# Mutating an antibody against a HicB-like antitoxin

The target was a bacterial HicB-like antitoxin domain-containing protein.

Target sequence: MVYKVALFASEEGYSVQVPGLPGCCSQGATEAEALDNIADAIREYLEVAAELAEEAQAELREVEVEA

Starting antibody Fv, numbered sequentially along each chain: VH: EVHLVESGGALVKPGGSLKLSCAASGFTFSKRSMSWVRQTPDKRLEWVATISRRGSRIYYPDSVKGQFTISRDNAKNTLYLQMSSLKSEDTAMYYCSIDHFGLFVYWGQGTSVTVSS VL: DVLMTQTPLSLPVSLGDQASISCKSSQSLLDKYFNTVYEWYLQKPGQSPKLLVYKLLDRASGVPDRFSGSGSGTDFTLKISRVEAEDLGTYYCFQAIMFLLAFGGGTKLEIK

This is the structural model for those sequences.
Amino acid sequence: MVYKVALFASEEGYSVQVPGLPGCCSQGATEAEALDNIADAIREYLEVAAELAEEAQAELREVEVEA
Amino acid sequence: EVHLVESGGALVKPGGSLKLSCAASGFTFSKRSMSWVRQTPDKRLEWVATISRRGSRIYYPDSVKGQFTISRDNAKNTLYLQMSSLKSEDTAMYYCSIDHFGLFVYWGQGTSVTVSS
Amino acid sequence: DVLMTQTPLSLPVSLGDQASISCKSSQSLLDKYFNTVYEWYLQKPGQSPKLLVYKLLDRASGVPDRFSGSGSGTDFTLKISRVEAEDLGTYYCFQAIMFLLAFGGGTKLEIK
């Protein structure tokens, strides 16, 4: 699975946002570090979001999205 | 049932240090990010620290960066906040919370910190 | 820094009334990347805050459907269609984007 992310560079390092995932962001001193951190954040975000939906009594389904 | 119990709040003098603990039960602590949020005497709420489930991502507001250190021990299901160089503006009720990327899902009952000479 | 202006500071109501609470941010909160967090919390007397509404519109588990959120950009609103005694307490809005996190100053909902 490949996600597109918005990378922002500054004098102090890198920040990353995931479009469409409210609150999912990361930082790193290097671009590689920031991208590793956002990959970790995305995995946690989606796993926990599914658990929260089940706690709210939602029924989970899976769909495959082709390019 | 989710339970978060903060402890370690005390009266301290300015310049002092204090370590808060939050004991967690009723959920898989090692799979959840955690935050500290404080409520000042005027009832305003302020976020003060976040730590990811494995401790690899840690965030602070500028107001406490370099002053507070969040940590966790997943084997003991415990969250910590080390506070140093305490000032009167750090007087507050300190809550731990299960945090999902800015969503504070569950809050503890709080522990009171008073910084006074 | 983000300044959150929450109005009113105190909201006296009669049971069964509709109530409306508003928040405005001092920064543009238009989320070009759909990444902004919008939430409402309720703190009842003697209790810690509890999540009420998230993602602008979604109610937390166990929150009755008389609570509804709405808004766009810098402005967002919580409505209670029929106030009940259990709804009394202090309401806080919350917004976050890229580690700019702010709570509103609070609105005390009370019986007149």

All structures and binding outcomes here are computed predictions, and none was tested in the lab.

## 1. Light-chain F34->V and N35->D

With light-chain F34->V and N35->D in CDR-L1, predicted binding was essentially unchanged from the starting design, which remained the running best. F34 had made a backbone hydrogen bond with target G20, while V34 only grazed target Q17. N35 had hydrogen-bonded to the target backbone at V18, L21, G23 and C24, whereas D35 rested against target P22. The contacts don't explain why these losses cost so little.

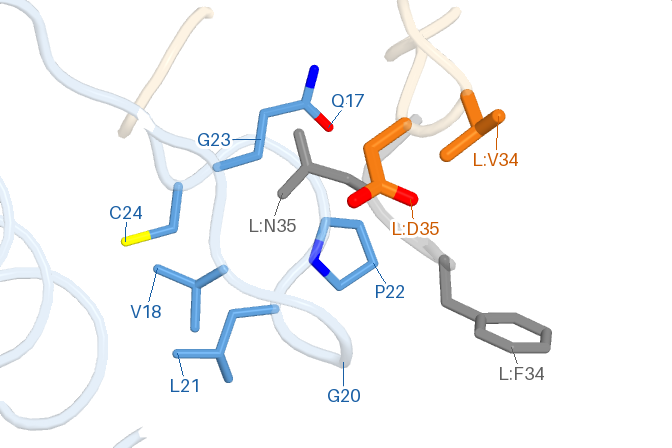
Light-chain F34->V and N35->D beside target Q17, V18 and G20 to C24, with old side chains gray, new ones orange and target residues blue. Each close-up shows one of several predicted models, with close polar atoms joined by dashes; some don't hold up in repeat predictions, and the text doesn't count them.

## 2. Heavy-chain F101->G and light-chain T36->S

Heavy-chain F101->G and light-chain T36->S made predicted affinity fall sharply. In CDR-H3, F101 had nestled between target G23 and C24 and the helix carrying A41, E44 and Y45. T36, in CDR-L1, had only brushed target P22. The mutant could not be placed reliably on the target. Losing the aromatic ring seems the likelier cause, though this pair didn't isolate it.

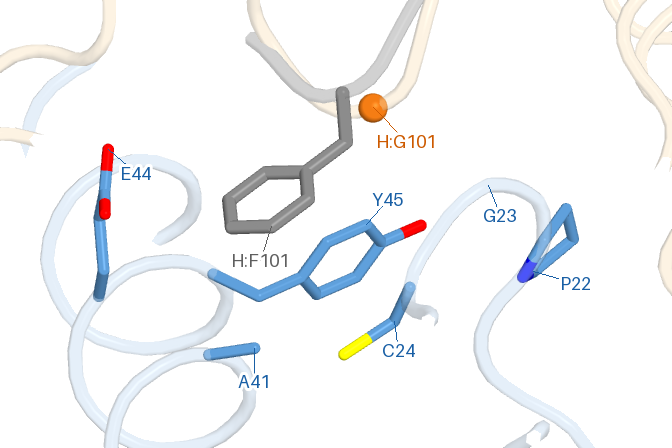
Heavy-chain F101->G among target G23, C24, A41, E44 and Y45.

## 3. Heavy-chain S56->N

Heavy-chain S56->N, in CDR-H2, was expected to enhance affinity and became the running best. Both the serine and the asparagine hydrogen-bonded to target D40, so the contacts alone don't account for the gain. The longer amide side chain may reach that carboxylate at a better angle.

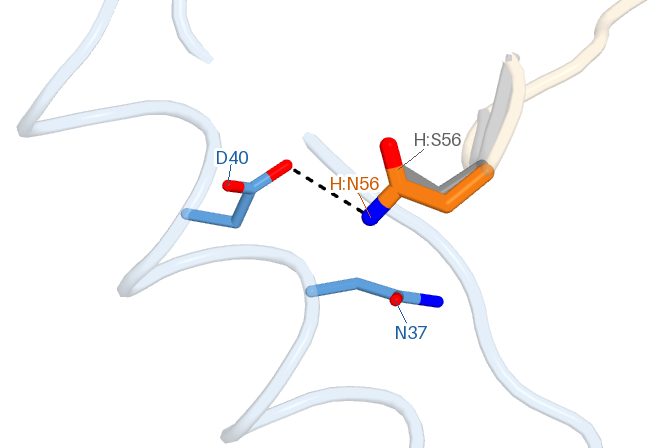
Heavy-chain S56->N near target N37 and D40.

## 4. Heavy-chain F101->L

Predicted binding was far weaker after heavy-chain F101->L, made on the running best from design 3. The phenylalanine had lain against target G23, A41, E44 and Y45, and leucine gave no dependable model of the complex. Leucine is also hydrophobic, but it is smaller and lacks a flat face, which suggests that shape matters here.

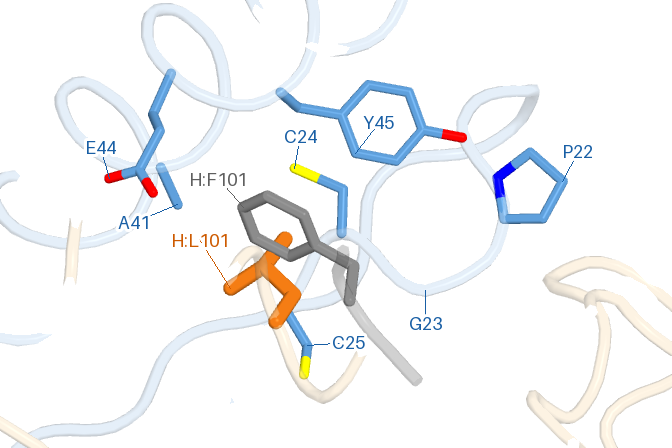
Heavy-chain F101->L with target G23, A41, E44 and Y45.

## 5. Heavy-chain R54->S and light-chain M98->G

Heavy-chain R54->S and light-chain M98->G left computed binding about level, and neither was kept. R54, in CDR-H2, had formed a salt bridge with target D40 but also sat near the positive target R43. Serine made no lasting contact, so it may have shed attraction and repulsion together.

In CDR-L3, M98 had covered target F8, S15 and Q17, while glycine only skimmed Q17 and C25. Light-chain N35 also lost its contact with target Q17.

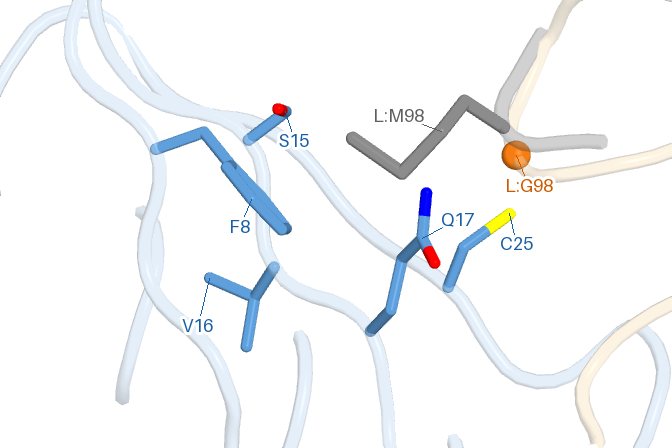
Light-chain M98->G facing target F8, S15, Q17 and C25.

## 6. Heavy-chain R32->N and F101->L

Combining heavy-chain R32->N with F101->L sent computed binding steeply down. R32, in CDR-H1, had leaned on target V48, and F101 had sat between the target's loop and helix. No trustworthy bound arrangement emerged. Since F101->L had done the same alone, this design revealed little about position 32.

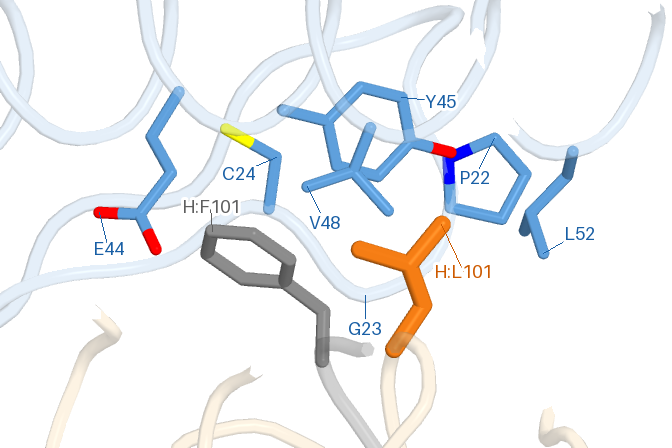
Heavy-chain F101->L near target G23, E44, Y45 and V48.

## 7. Heavy-chain R32->Y and S52->D

Heavy-chain R32->Y and S52->D were expected to reduce affinity. Y32 kept the contact with target V48 and added a hydrogen bond to target E51. In CDR-H2, however, a serine that had just touched target E44 became a negative charge beside target D40 and E44. Heavy-chain N56 lost its bond to D40, and light-chain M98 left target F8. Repulsion plausibly outweighed anything the tyrosine offered.

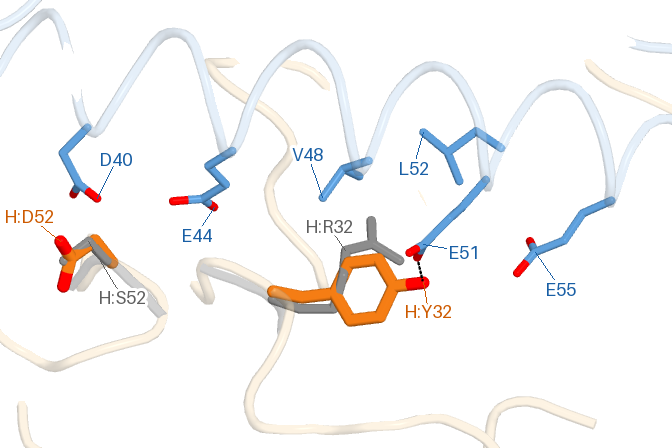
Heavy-chain R32->Y and S52->D along target D40, E44, V48 and E51.

## 8. Light-chain N35->D and T36->V

Predicted affinity hardly moved with light-chain N35->D and T36->V, so the running best stood. D35 exchanged the asparagine's hydrogen bonds for a bond to the target G20 backbone and contact with target L21 and P22. V36 grazed P22, as threonine had. Light-chain Y33 let go of target P19 and G20, and light-chain M98 of target F8. As in design 1, CDR-L1 seemed to tolerate rearrangement.

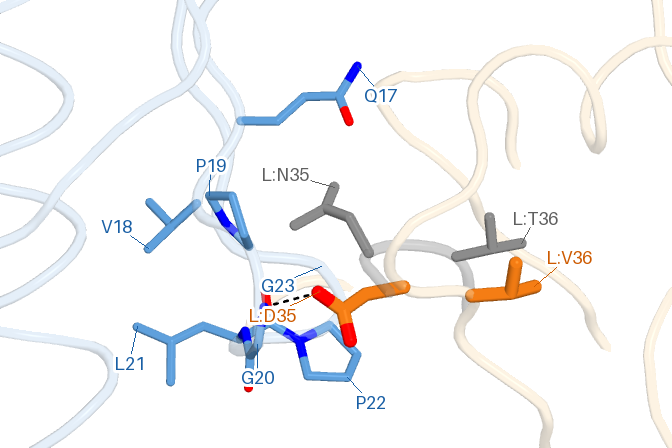
Light-chain N35->D and T36->V beside the target stretch from Q17 to G23.

## 9. Heavy-chain R53->I and light-chain V37->G

Heavy-chain R53->I together with light-chain V37->G greatly reduced predicted binding. R53, in CDR-H2, had formed salt bridges with target E44 and E47, which isoleucine cannot do. V37, in CDR-L1, had rested on target P22, and glycine has no side chain to offer. The complex could not be modelled with confidence, and either loss might have been responsible.

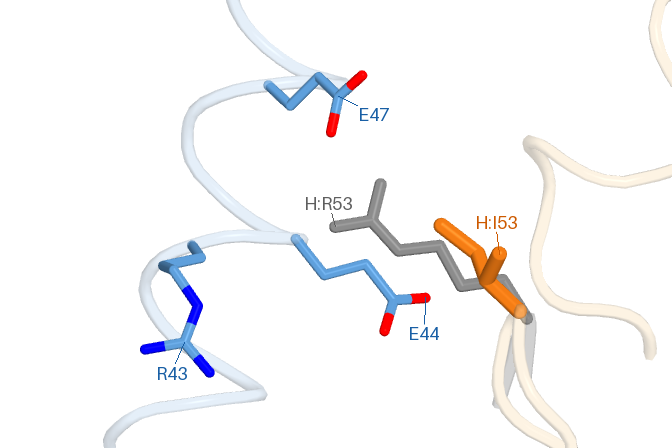
Heavy-chain R53->I next to target R43, E44 and E47.

## 10. Heavy-chain F101->I

Heavy-chain F101->I also brought a large drop in predicted affinity. The ring's contacts with target G23, A41, E44 and Y45 gave way to an uncertain placement of the antibody. Isoleucine carries its bulk near the backbone and probably cannot span the same space.

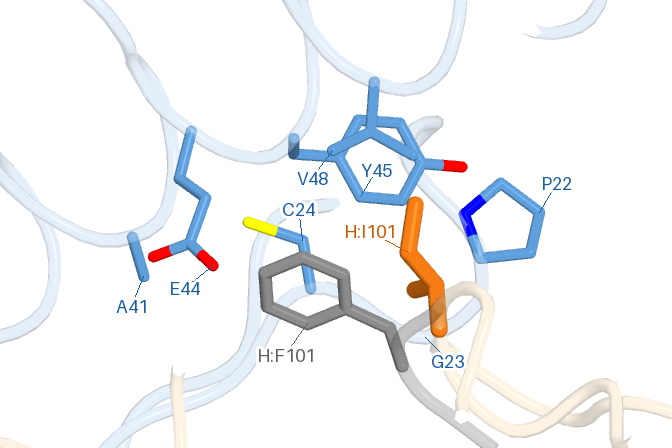
Heavy-chain F101->I amid target G23, A41, E44 and Y45.

## 11. Heavy-chain F101->M

With heavy-chain F101->M, computed binding went down heavily. Methionine is long and flexible enough to stand in for phenylalanine at many sites, yet here it yielded no reliable complex. Alongside leucine and isoleucine, this suggests that the space between target G23 and Y45 favors a broad, rigid ring.

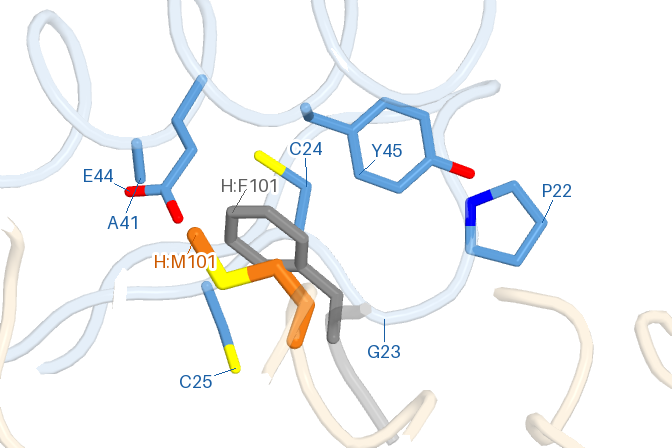
Heavy-chain F101->M surrounded by target G23, A41, E44 and Y45.

## 12. Heavy-chain S52->H

Heavy-chain S52->H made predicted binding weaker. Where serine had only brushed target E44, histidine hydrogen-bonded to both D40 and E44, but heavy-chain N56 lost its own bond to D40. That bond had also vanished in the design carrying D52. Larger side chains at position 52 may disturb their neighbors even while making contacts of their own.

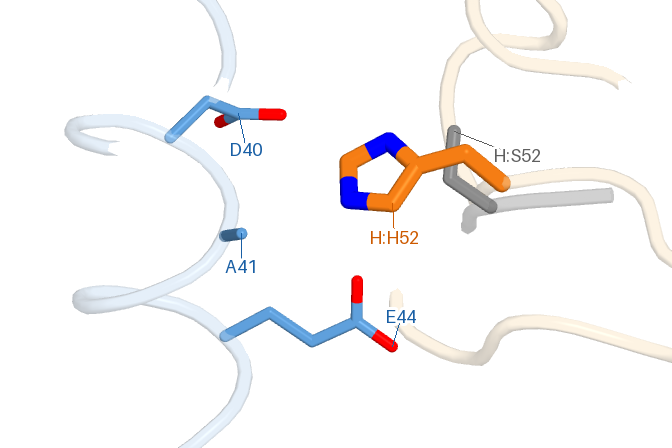
Heavy-chain S52->H opposite target D40, A41 and E44.

## 13. Heavy-chain S33->N and light-chain F99->Q

Predicted affinity fell with heavy-chain S33->N and light-chain F99->Q. S33, in CDR-H1, had hydrogen-bonded to target E44, which asparagine scarcely touched. F99, in CDR-L3, had lain across the target strand at C25, S26 and Q27, while glutamine kept only C25. Both a close polar fit and aromatic coverage were lost, so their effects couldn't be separated.

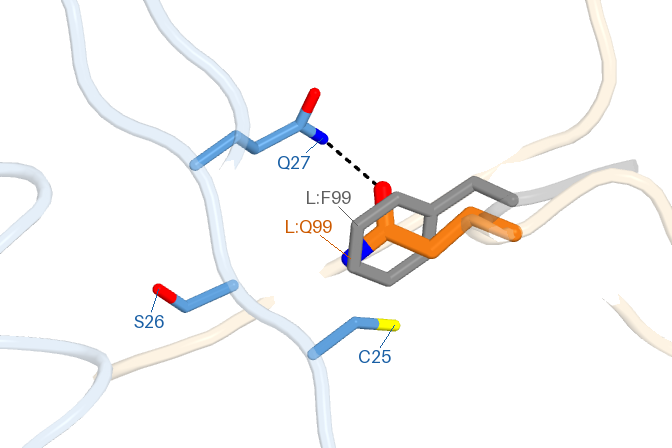
Light-chain F99->Q over target C25, S26 and Q27.

## 14. Heavy-chain K31->H and G102->H

Heavy-chain K31->H and G102->H improved predicted binding, and both joined N56 in the new running best. In CDR-H1, lysine had made only glancing contact with target V48 and E51, whereas histidine hydrogen-bonded to E51. In CDR-H3, glycine had made no consistent contact, and histidine lightly touched target G23 and C25. Either the new bond or the added surface could have helped.

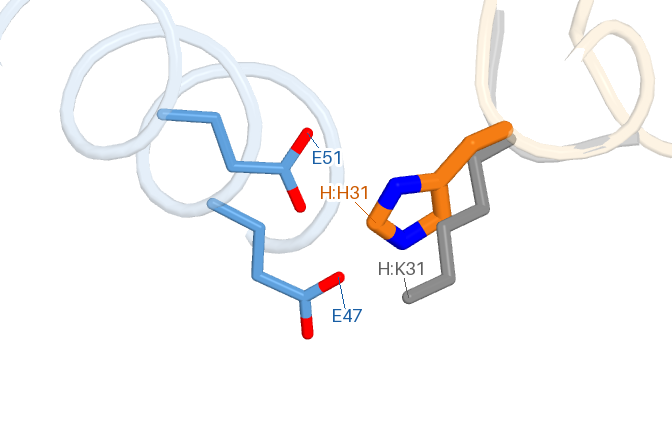
Heavy-chain K31->H near target E47 and E51.

## 15. Heavy-chain S33->D and R57->L

After heavy-chain S33->D and R57->L, predicted binding was much weaker than for design 14. D33 replaced hydrogen bonding to target E44 with a like charge. R57, in CDR-H2, had touched target N37 and A41 and formed salt bridges with D40 and E44, but leucine retained only N37. Heavy-chain N56 lost target D40, and light-chain Y33 lost target A6. Both mutations made the antibody less positive opposite an acidic helix, a likely reason for the drop.

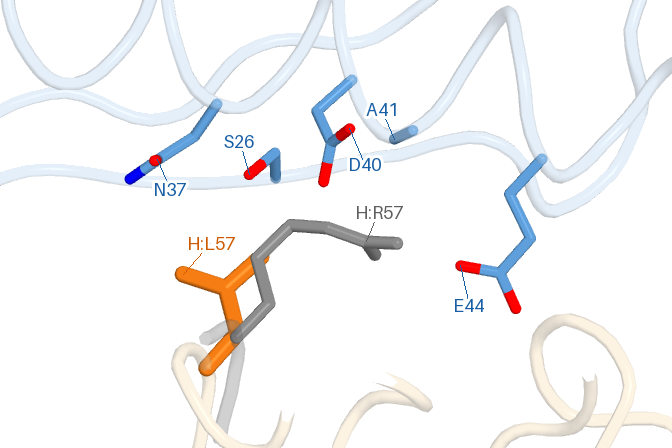
Heavy-chain R57->L with target N37, D40, A41 and E44.

## 16. Heavy-chain H100->N and light-chain F34->D

Computed binding went up with heavy-chain H100->N and light-chain F34->D, making this the running best. In CDR-H3, H100 had pressed against target Y45 and V48, while asparagine only skimmed V48 and L52. D34 kept the backbone hydrogen bond with target G20 and settled against that residue. Heavy-chain F101 lost a contact with target C24. These shifts don't clearly explain the gain, and neither mutation was tested alone.

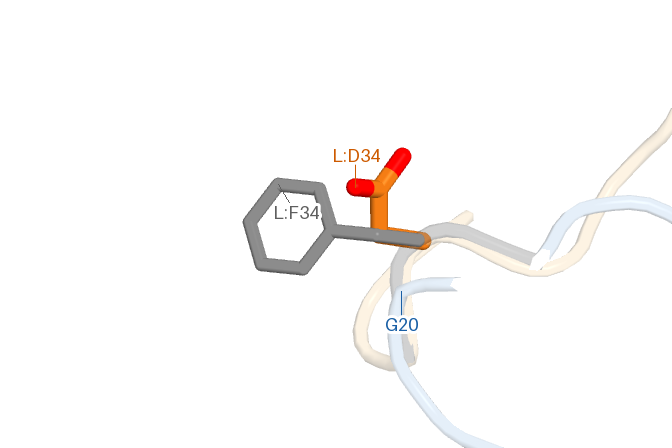
Light-chain F34->D beside target G20.

## 17. Heavy-chain R57->L and light-chain D34->T

Heavy-chain R57->L and light-chain D34->T were expected to reduce affinity substantially. Leucine again kept target N37 but gave up the salt bridges to D40 and E44. Threonine lost the backbone bond and only grazed target G20 and P22. Heavy-chain H31, N56 and H102 lost their holds on target E51, D40 and G23, respectively, though heavy-chain N100 gained contact with target V48. R57->L, shared with design 15, is the main suspect, although it was never isolated.

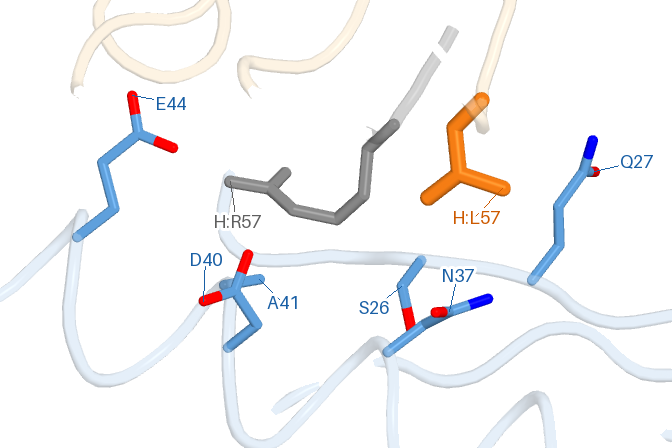
Heavy-chain R57->L near target N37, D40, A41 and E44.

## What this target wants

Design 16 was the best overall, with a confidently modelled interface and far stronger predicted binding than the start. It carried heavy-chain K31->H, S56->N, H100->N and G102->H, plus light-chain F34->D.

Final sequence: VH: EVHLVESGGALVKPGGSLKLSCAASGFTFSHRSMSWVRQTPDKRLEWVATISRRGNRIYYPDSVKGQFTISRDNAKNTLYLQMSSLKSEDTAMYYCSIDNFHLFVYWGQGTSVTVSS VL: DVLMTQTPLSLPVSLGDQASISCKSSQSLLDKYDNTVYEWYLQKPGQSPKLLVYKLLDRASGVPDRFSGSGSGTDFTLKISRVEAEDLGTYYCFQAIMFLLAFGGGTKLEIK

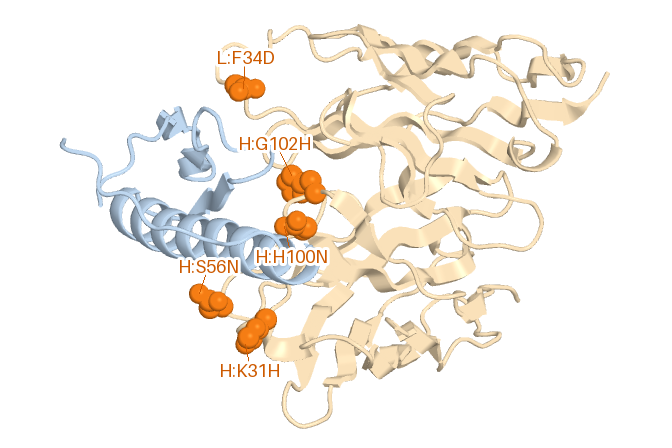
The final complex, with the target pale blue, the antibody pale orange and side chains that differ from the start as orange spheres.

Most clearly, the predictions favor phenylalanine at heavy-chain 101, between target G23 and the helix at A41, E44 and Y45. No nonaromatic replacement tried could stand in for it.

Opposite the target's acidic D40, E44, E47 and E51, they favor positive charges and hydrogen-bond donors: heavy-chain R53 and R57 for salt bridges, N56 for D40, S33 for E44 and H31 for E51. Of these, only N56 was tested alone. Small serines appear to suit heavy-chain 33 and 52, so aspartate or extra bulk there is best avoided, as is trading R53 or R57 for a hydrophobic residue.

On the light chain, the predictions support keeping aromatic F99 over target C25 to Q27 and V37 against target P22, though both were changed only in pairs. Light-chain 34 to 36, light-chain 98 and heavy-chain 54 looked more forgiving. Throughout, a new contact is worth weighing against those it displaces: every mutant modelled without the bond from heavy-chain N56 to target D40, once that asparagine was in place, had weaker predicted binding.